The target is the protein with UniProt accession O67189.

Target sequence: METTIFQFQKTFFTKPPKERVFVLHGEEQYLIRTFLSKLKEKYGENYTVLWGDEISEEEFYTALSETSIFGGSKEKAVVIYNFGDFLKKLGRKKKEKERLIKVLRNVKSNYVFIVYDAKLQKQELSSEPLKSVASFGGIVVANRLSKERIKQLVLKKFKEKGINVENDALEYLLQLTGYNLMELKLEVEKLIDYASEKKILTLDEVKRVAFSVSENVNVFEFVDLLLLKDYEKALKVLDSLISFGIHPLQIMKILSSYALKLYTLKRLEEKGEDLNKAMESVGIKNNFLKMKFKSYLKANSKEDLKNLILSLQRIDAFSKLYFQDTVQLLRDFLTSRLEREVVKNTSHGG

Starting nanobody, numbered sequentially along the chain: QVQLQESGGGLVQPGGSLRLSCAASGFTFSSYDMSWVRQAPGEGREWVSSISDSGGYTYYADSVKGRFTIARDNVKNTLYLLMDSLKSDDTAVYYCAKEDHDWDFSGDFDYWGQGTQVTVSS

Modelled complex:
């Protein structure tokens, strides 16, 4: 089958289709991430991530067929990143591709989601193994939302809270974020909290609140320090954020957003994409933000970013499933990273 | 205020054709994905087809693929469904629906037309 991410999400979480294998691709990566977030919430510990550049052929096929006995459900949601890299490991031999297609066709107990970080071309979708997946599984596309539609969504969110936003303030916010839905959601939620009592947002207020560092302890300062691997200062800023009453979930949302964008940028660089164009494709159009992300890319390998994403997913899962303190989980994460850096930097002759 | 007005339904013999239209007003039509949804007597709603805001992408339920064609005219603010090779199973009230896209993307339709009846019988 072929469908949009909107229709797929609606049907999958109510009356799921008979197909078990799906390809997710598109220009609007936020929509894919939102679907996967709902998928993770539904499946909990039965949500499994595979990295095609790291997993062996046998481990990959085993993960597709394994079931879980936990949680009253025996099925898993298996999410595959970097499927193109897995295909490179198989080589160009037709028999290896035929085996892969046969395994994918015979998935019976689990759901499998092959996630692409860009929109696939028609030629790619017409090539094996994706051509076969289109016949026995599904192709799910997340198309780009128009700028006007994004603007109307943002206006709707303010209107739902009774907040009147001046036109120039709204346009500034849209341009500042580059119409990026993930960043817009975070900034709009912050602005709603700021304007919760006064019910009006002016241009000057949006300029002060959006990316404001000088007036308050800033979540972006924490994210910046963490991504530049200054874990000692990051720990101090984290403690300050909590003392100011910043919600831990806000911290997690921003850090996760940045980590995912950085990982995507590493993938695009490996494909030979121009960095400035790649940044614009993930919604980073502001020169200040471009400079920041260039620094984050220099400080973090692809492996660093993958491990960060996995650690954040574990922190989120433990806080929800075991009611553990999110702040303490973040603190433990940072302390562990600081201890590793001390070990690496210790020299002989000391 | 959002308004969606379907037309073009009727009685047709199996194998026949119909063209449904939906006139849209009260919102920026070209900014929204649009859908056709149908409801047969005594059944729940069934998604039929969707079209992207630009018209560049079209999607169909398996039950209608190859027989139905969705189209839009963003100048006239009109959505179309061309139905060919109609079957008795296509008998339903057909609704034009505007998609609502919250941050969580629940996939709900926030506005529906009045519907137009399509009856396929010999």
């Amino acid at each position: 089958m072929e469908t949009t991410i909107f229709q797929f999400q609606k049907t999958f979480f109510t009356k799921p289709p008979k197909e078990r294998v799906f390809v997710l691709h598109g220009e609007e990566q936020y929509l894919i991430r939102t679907f996967l977030s709902k998928l993770k919430e539904k499946y909990g510990e039965n949500y499994t991530v595979l990295w095609g550049d790291e997993i062996s052929e046998e481990e990959f096929y085993t993960a597709l067929s394994e079931t879980s006995i936990f949680g009253g459900s025996k099925e898993k949601a298996v999410v595959i990143y970097n499927f193109g890299d897995f295909l490179k490991k198989l080589g160009r031999k037709k028999k290896e591709k035929e085996r892969l297609i046969k395994v994918l066709r015979n998935v019976k107990s689990n759901y499998v989601f092959i996630v692409y970080d860009a929109k696939l071309q028609k030629q790619e979708l017409s090539s094996e193994p994706l051509k076969s997946v289109a016949s026995f599984g599904g192709i799910v596309v997340a198309n780009r939302l128009s700028k006007e539609r994004i603007k109307q969504l943002v206006l709707k969110k303010f209107k739902e809270k009774g907040i009147n936003v001046e036109n120039d303030a709204l346009e500034y916010l849209l341009q500042l974020t580059g119409y990026n839905l993930m960043e817009l959601k975070l900034e709009v939620e912050k602005l709603i909290d700021y304007a919760s009592e006064k019910k009006i947002l002016t241009l000057d207020e949006v300029k002060r609140v959006a990316f404001s560092v000088s007036e308050n302890v800033n979540v972006f300062e924490f994210v910046d320090l963490l991504l530049l691997k200054d874990y000692e200062k990051a720990l101090k800023v984290l403690d300050s954020l909590i003392s100011f009453g910043i919600h831990p979930l806000q911290i997690m949302k921003i850090l996760s957003s940045y980590a995912l964008k950085l990982y995507t940028l590493k993938r695009l660089e490996e494909k030979g994409e121009d960095l400035n164009k790649a940044m614009e494709s993930v919604g980073i159009k502001n020169n200040f933000l471009k400079m920041k992300f260039k620094s984050y890319l220099k400080a973090n390998s692809k492996e660093d970013l993958k491990n960060l994403i996995l650690s954040l997913q574990r922190i989120d899962a433990f806080s929800k499933l075991y009611f553990q303190d999110t702040v303490q989980l973040l603190r433990d994460f940072l302390t562990s990273r600081l201890e590793r850096e001390v070990v690496k930097n210790t020299s002989h002759g000391g | 205020q959002v308004q969606l007005q379907e037309s073009g339904g009727g009685l047709v013999q199996p194998g026949g054709s119909l063209r449904l239209s939906c006139a849209a007003s009260g919102f920026t039509f070209s900014s929204y994905d649009m859908s056709w949804v149908r409801q047969a007597p005594g059944e729940g709603r069934e998604w039929v087809s969707s079209i992207s805001d630009s018209g560049g992408y079209t999607y169909y339920a398996d039950s209608v693929k190859g027989r139905f064609t969705i189209a839009r005219d963003n100048v006239k603010n009109t959505l179309y469904l061309l139905m060919d090779s109609l079957k008795s199973d296509d008998t339903a009230v057909y609704y034009c629906a505007k998609e609502d896209h919250d941050w969580d993307f629940s996939g709900d339709f926030d506005y529906w037309g009045q519907g137009t009846q399509v009856t396929v019988s010999s």

All structures and binding outcomes here are predictions, with no experimental measurements behind them.

Trial 1 changes Asp102 to Phe and Asp104 to Thr in the binder's CDR3. The starting design cannot be placed reliably on the target, so neither aspartate has assignable contacts. The pair probably comes out behind in the prediction and is dropped. Placement remains uncertain, leaving no contacts to explain the result.

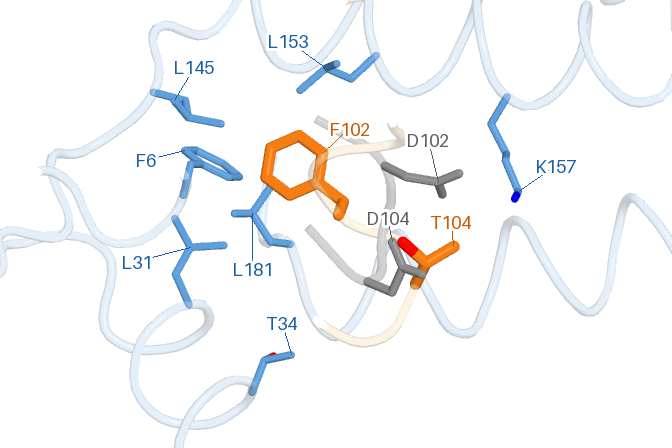
Asp102 to Phe and Asp104 to Thr, with old side chains gray, new ones orange and target residues, including Phe6 and Leu153, blue. Here and below, any dashes link polar atoms that lie close in one sampled model; the text goes by what most predictions agree on, which may be fewer bonds.

Trial 2 returns to the unplaced starting design and changes His101 to Tyr and Asp108 to Ser in CDR3. Predicted affinity increases, and this becomes the parent sequence, on which further edits are made. The binder now adopts a defined position, with Tyr101 against target Phe6 and Arg149, while Ser108 makes no consistent contact. The larger ring may provide an anchor, although removing a negative charge could also matter.

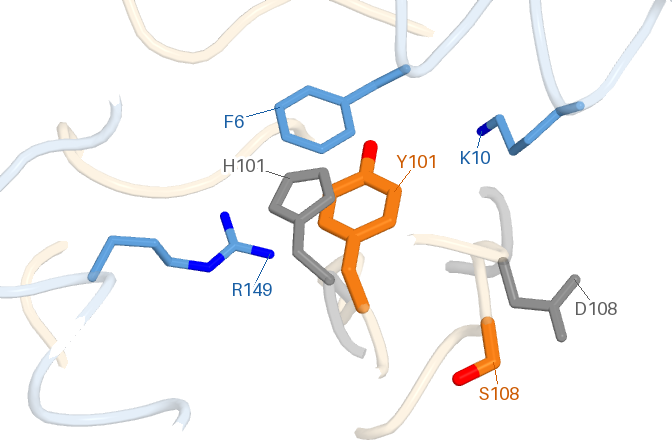
His101 to Tyr and Asp108 to Ser, with target Phe6, Lys10 and Arg149.

Trial 3 makes three CDR3 edits: Lys98 to Arg, Tyr101 to Phe and Ser106 to Thr. Lys98 has no regular partner, Tyr101 rests on target Phe6 and Arg149, and Ser106 grazes target Gln9 and Lys38. The set is predicted to be harmless but no improvement, and is not kept. Arg98 stays unengaged, Phe101 meets target Phe6, Leu145 and Leu153, and Thr106 hydrogen-bonds to target Lys38. Binder Phe105 loses contact with those same leucines, so gains and losses may cancel.

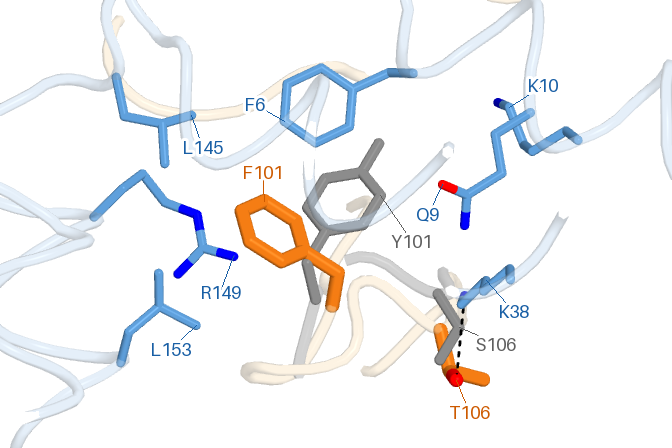
Tyr101 to Phe and Ser106 to Thr, with target Phe6, Lys38, Leu145 and Leu153.

Trial 4 changes Tyr57 to Glu in CDR2. The tyrosine hydrogen-bonds to target Glu2 and lies across the target strand residues Glu2, Thr3, Thr4 and Val141. The variant is predicted to bind slightly worse and is set aside. The binder shifts, Glu57 forms a salt bridge with target Lys119, and binder Tyr59 loses its hydrogen bonding to target Thr4. New charge pairing apparently falls just short of replacing the strand contacts.

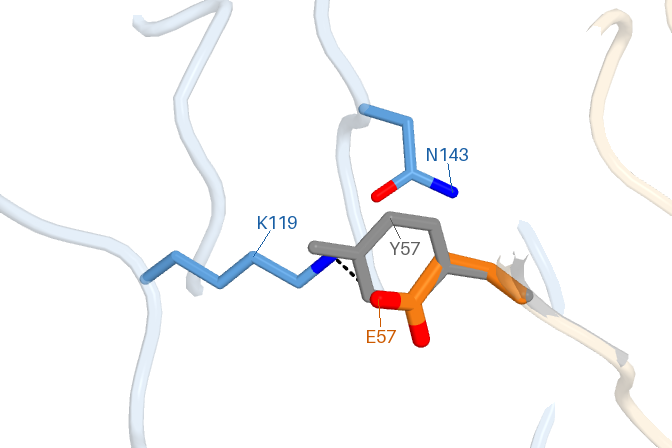
Tyr57 to Glu near target Lys119 and Asn143, with the old binder overlaid on the new pose.

Trial 5 combines Tyr57 to His with the CDR3 edits Ser108 to Tyr and Tyr111 to His. Of the old residues, only Tyr57 consistently touches the target, along its strands. The combination comes out far behind in the prediction and is discarded. No reliable placement survives. Lost strand packing may contribute, but the three effects cannot be separated.

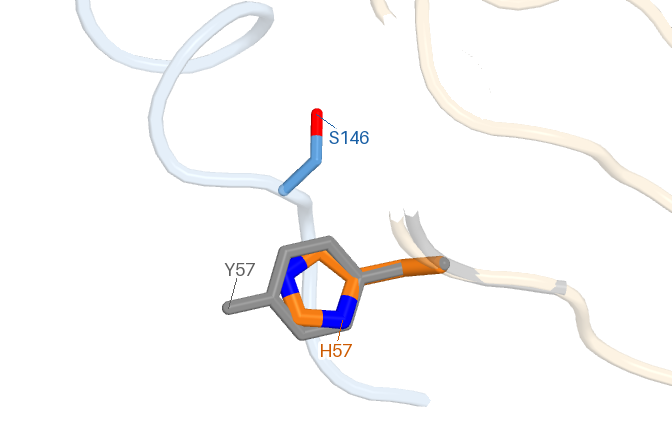
Tyr57 to His near target Ser146, with the old binder overlaid on the new pose.

Trial 6 changes Gly107 to Ala and Ser108 to Tyr, at CDR3 positions without stable target contacts. Predicted affinity is essentially unchanged, and the parent sequence stands. Ala107 brushes target Lys10, and Tyr108 hydrogen-bonds to target Lys156. Meanwhile binder Trp103 and Phe105 lose target Leu181 and Leu145, respectively, which may offset the added polar contacts.

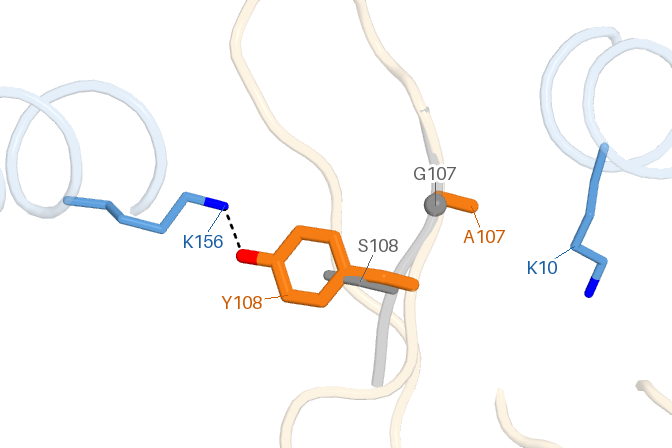
Gly107 to Ala and Ser108 to Tyr, with target Lys10 and Lys156.

Trial 7 changes Asp33 to Glu in CDR1, and Tyr101 to Phe and Phe109 to Trp in CDR3. Asp33 only skims target Phe6, Tyr101 contacts target Phe6 and Arg149, and Phe109 has no lasting partner. This design is predicted to bind better and becomes the parent sequence.

Glu33 now hydrogen-bonds to target Thr4, and Trp109 lies against target Lys10. Phe101 sits among target Phe6, Leu31, Leu145 and Leu153, a hydrophobic patch that should suit a ring without a hydroxyl. Yet Phe101 brings no net gain in trial 3, so any benefit may depend on the accompanying edits.

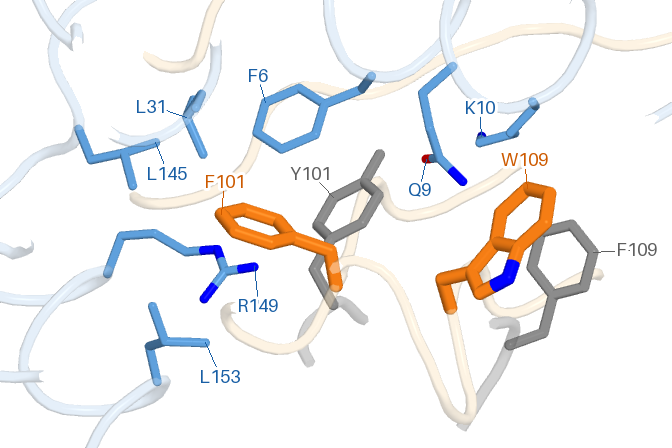
Tyr101 to Phe and Phe109 to Trp, with target Phe6, Lys10, Leu31, Leu145 and Leu153.

Trial 8 changes Tyr57 to Ser, Phe101 to Tyr and Trp109 to Phe. In the parent sequence, Tyr57 hydrogen-bonds to target Lys119, Phe101 occupies the hydrophobic patch, and Trp109 touches target Lys10. Predicted affinity decreases, and the edits are dropped. Ser57 scarcely reaches target Lys119, while Phe109 contacts target Gln7 and Lys10. Tyr101 trades target Leu31 and Leu153 for Arg149, perhaps because its hydroxyl favors polar surroundings, though no single edit can be blamed.

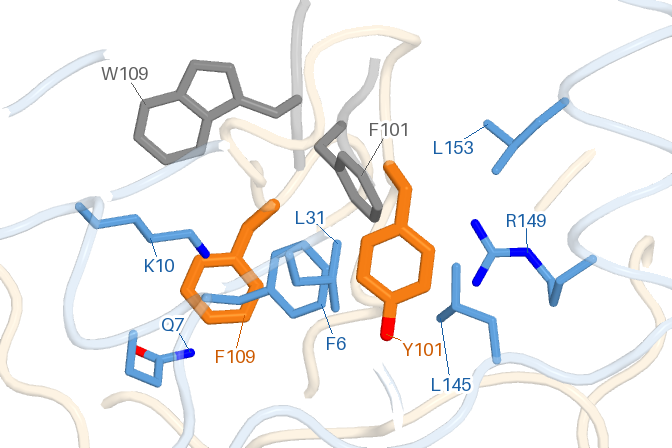
Phe101 to Tyr and Trp109 to Phe, with target Phe6, Lys10, Leu145 and Arg149.

Trial 9 changes Tyr59 to Lys in CDR2 and Asp110 to Trp in CDR3. Tyr59 covers target Glu2, Thr3, Thr4 and Val141 and hydrogen-bonds to target Asn143, while Asp110 forms a salt bridge with target Lys10. The pair is predicted to be very harmful and is rejected. The binder no longer has a dependable position, plausibly because it gives up a broad aromatic contact and a charge pair at once.

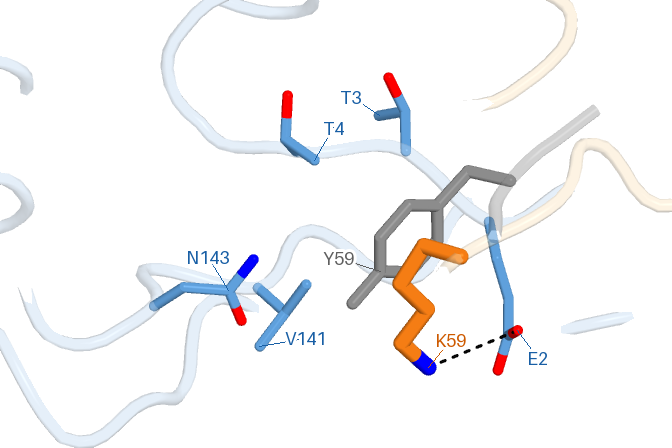
Tyr59 to Lys, with target Glu2, Thr3, Thr4, Val141 and Asn143.

Trial 10 changes Glu33 to Asp, Ser50 to Tyr in CDR2, and Gly107 to Ala. Glu33 contacts target Thr4 and Phe6, Ser50 grazes target Thr4, and Gly107 is unengaged. The variant comes out about level in the prediction and is not adopted. Asp33 pairs with target Arg149, Tyr50 hydrogen-bonds to target Thr4, and Ala107 meets target Phe6 and Lys10. The bond to the threonine thus passes between binder residues, which may amount to an even exchange.

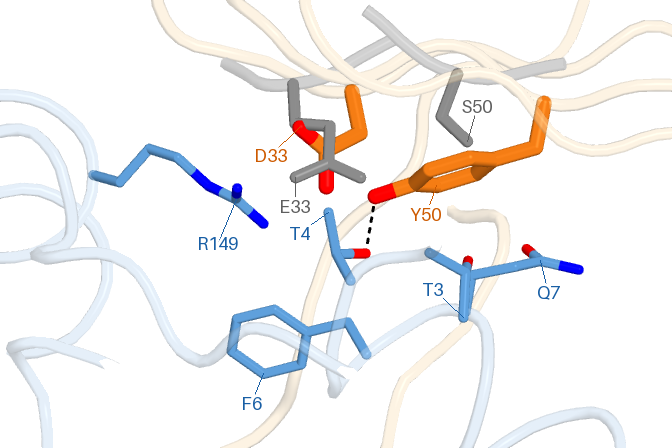
Glu33 to Asp and Ser50 to Tyr, with target Thr4, Phe6, Gln7 and Arg149.

Trial 11 changes only Gly107 to Ala, adding a methyl group where the binder has no persistent contact. Predicted affinity holds about steady, so the glycine stays. Ala107 presses against target Phe6 and Lys10, and its backbone hydrogen-bonds to target Gln9, but binder Glu33 loses target Thr4. Even a small addition can apparently be offset by adjustments elsewhere.

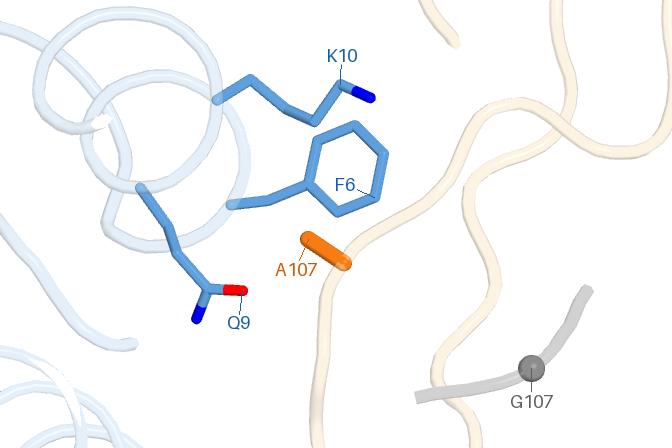
Gly107 to Ala near target Phe6, Gln9 and Lys10, with the old binder overlaid on the new pose.

Trial 12 combines Ser50 to Tyr, Ser106 to Thr and Gly107 to Ala. The serines lightly touch target Thr4 and Lys38, respectively, and the glycine has no regular partner. Together the edits are predicted to be helpful, and all enter the parent sequence.

Tyr50 hydrogen-bonds to target Thr4 and reaches target Gln7, Thr106 hydrogen-bonds to target Lys38, and Ala107 makes only glancing contacts. Binder Glu33 leaves target Thr4 for a salt bridge with target Arg149. Each edit has appeared in a neutral trial, suggesting that the benefit depends on the combination and its surroundings.

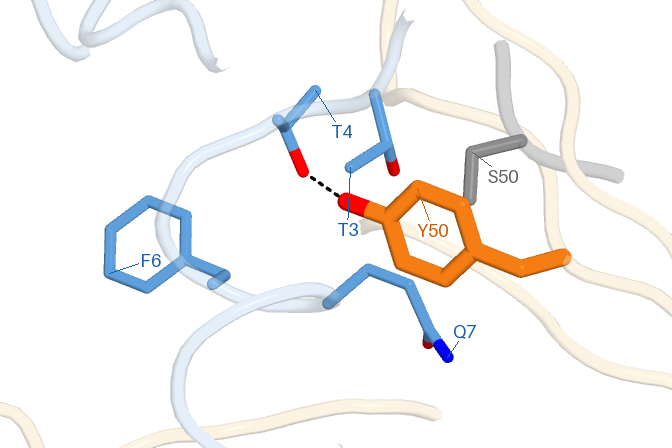
Ser50 to Tyr, with target Thr3, Thr4, Phe6 and Gln7.

Trial 13 changes Thr28 to Arg in CDR1, Tyr50 to Ser and Phe101 to Trp. Thr28 skims target Glu148, Tyr50 contacts target Thr4 and Gln7, and Phe101 lies against target Phe6, Leu145, Arg149 and Leu153. The design is predicted to bind worse and is discarded. Arg28 gains a salt bridge with target Glu148, but Ser50 loses contact, and binder Glu33 loses its bridge to target Arg149. Trp101 exchanges target Arg149 and Leu153 for Ile5 and Leu31. Either the missing tyrosine or the bulkier ring could outweigh the new charge pair.

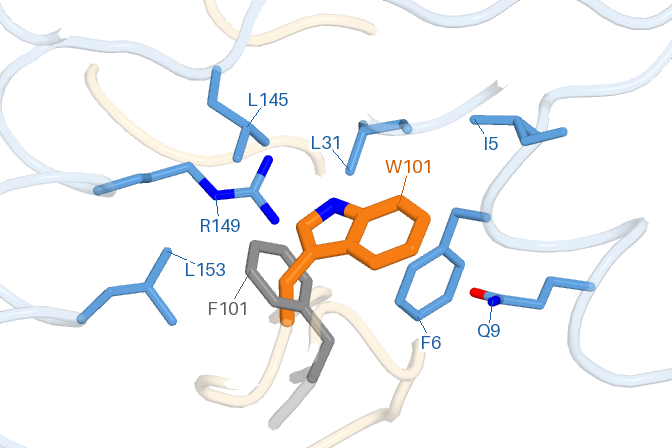
Phe101 to Trp, with target Ile5, Phe6, Leu31, Leu145 and Leu153.

Trial 14 changes Asp62 to Lys in the framework and Ser108 to Tyr in CDR3. Neither old residue consistently touches the target. The pair comes out ahead in the prediction and is kept. Lys62 just reaches target Ser135, Tyr108 hydrogen-bonds to target Lys156, and binder Asp53 gains a hydrogen bond to target Ser146, while Tyr50 loses its bond to target Thr4. The reach of Tyr108 may help, but it makes the same bond without net gain in trial 6, and the charge reversal could also contribute.

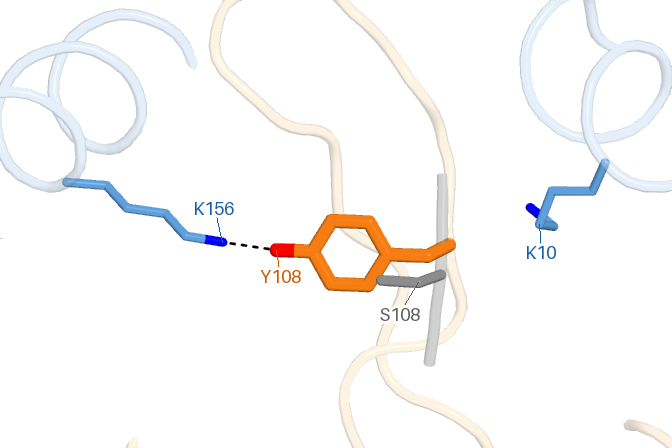
Ser108 to Tyr, with target Lys10 and Lys156.

The design from trial 14 is the best overall, with a confidently modelled interface and far better predicted binding than the start. It carries Asp33 to Glu, Ser50 to Tyr, Asp62 to Lys, His101 to Phe, Ser106 to Thr, Gly107 to Ala, Asp108 to Tyr and Phe109 to Trp.

Final sequence: QVQLQESGGGLVQPGGSLRLSCAASGFTFSSYEMSWVRQAPGEGREWVSYISDSGGYTYYAKSVKGRFTIARDNVKNTLYLLMDSLKSDDTAVYYCAKEDFDWDFTAYWDYWGQGTQVTVSS

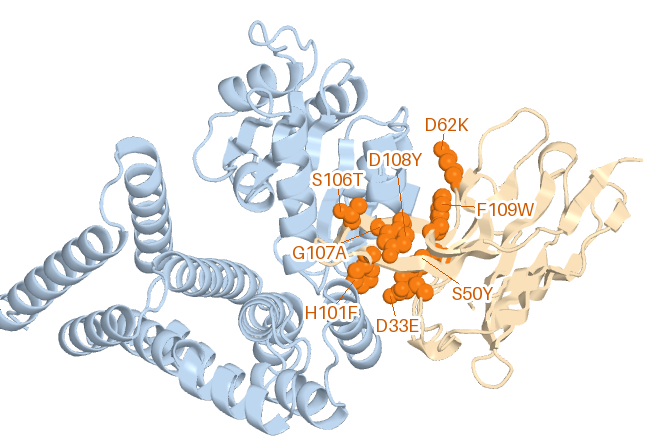
The final complex, with the target pale blue, the binder pale orange and side chains that differ from the start as orange spheres.

Against this target, the predictions favor an aromatic CDR3 core. Binder Phe101 and Phe105 cover the hydrophobic patch around target Phe6 and Leu153, with Trp103 extending to target Val188 and Trp109 resting on target Lys10. In CDR2, Tyr50 and Tyr59 lay their rings on the strand around target Thr4, and Tyr57 meets target Asn143.

Around this core, the target's positive charges are matched by acidic or hydrogen-bonding side chains. Binder Glu33, Glu99, Asp100 and Asp104 form salt bridges among target Lys10, Arg149, Lys156 and Lys185, while binder Thr106 and Tyr108 bond to target Lys38 and Lys156. Most of these roles rest on modelled contacts rather than isolated edits.

The predictions disfavor replacing the CDR2 tyrosines with small or charged residues, or exchanging Phe101 for Tyr or Trp, although only Tyr57 to Glu is tested alone. They also favor judging each new salt bridge or hydrogen bond against the packing lost with it.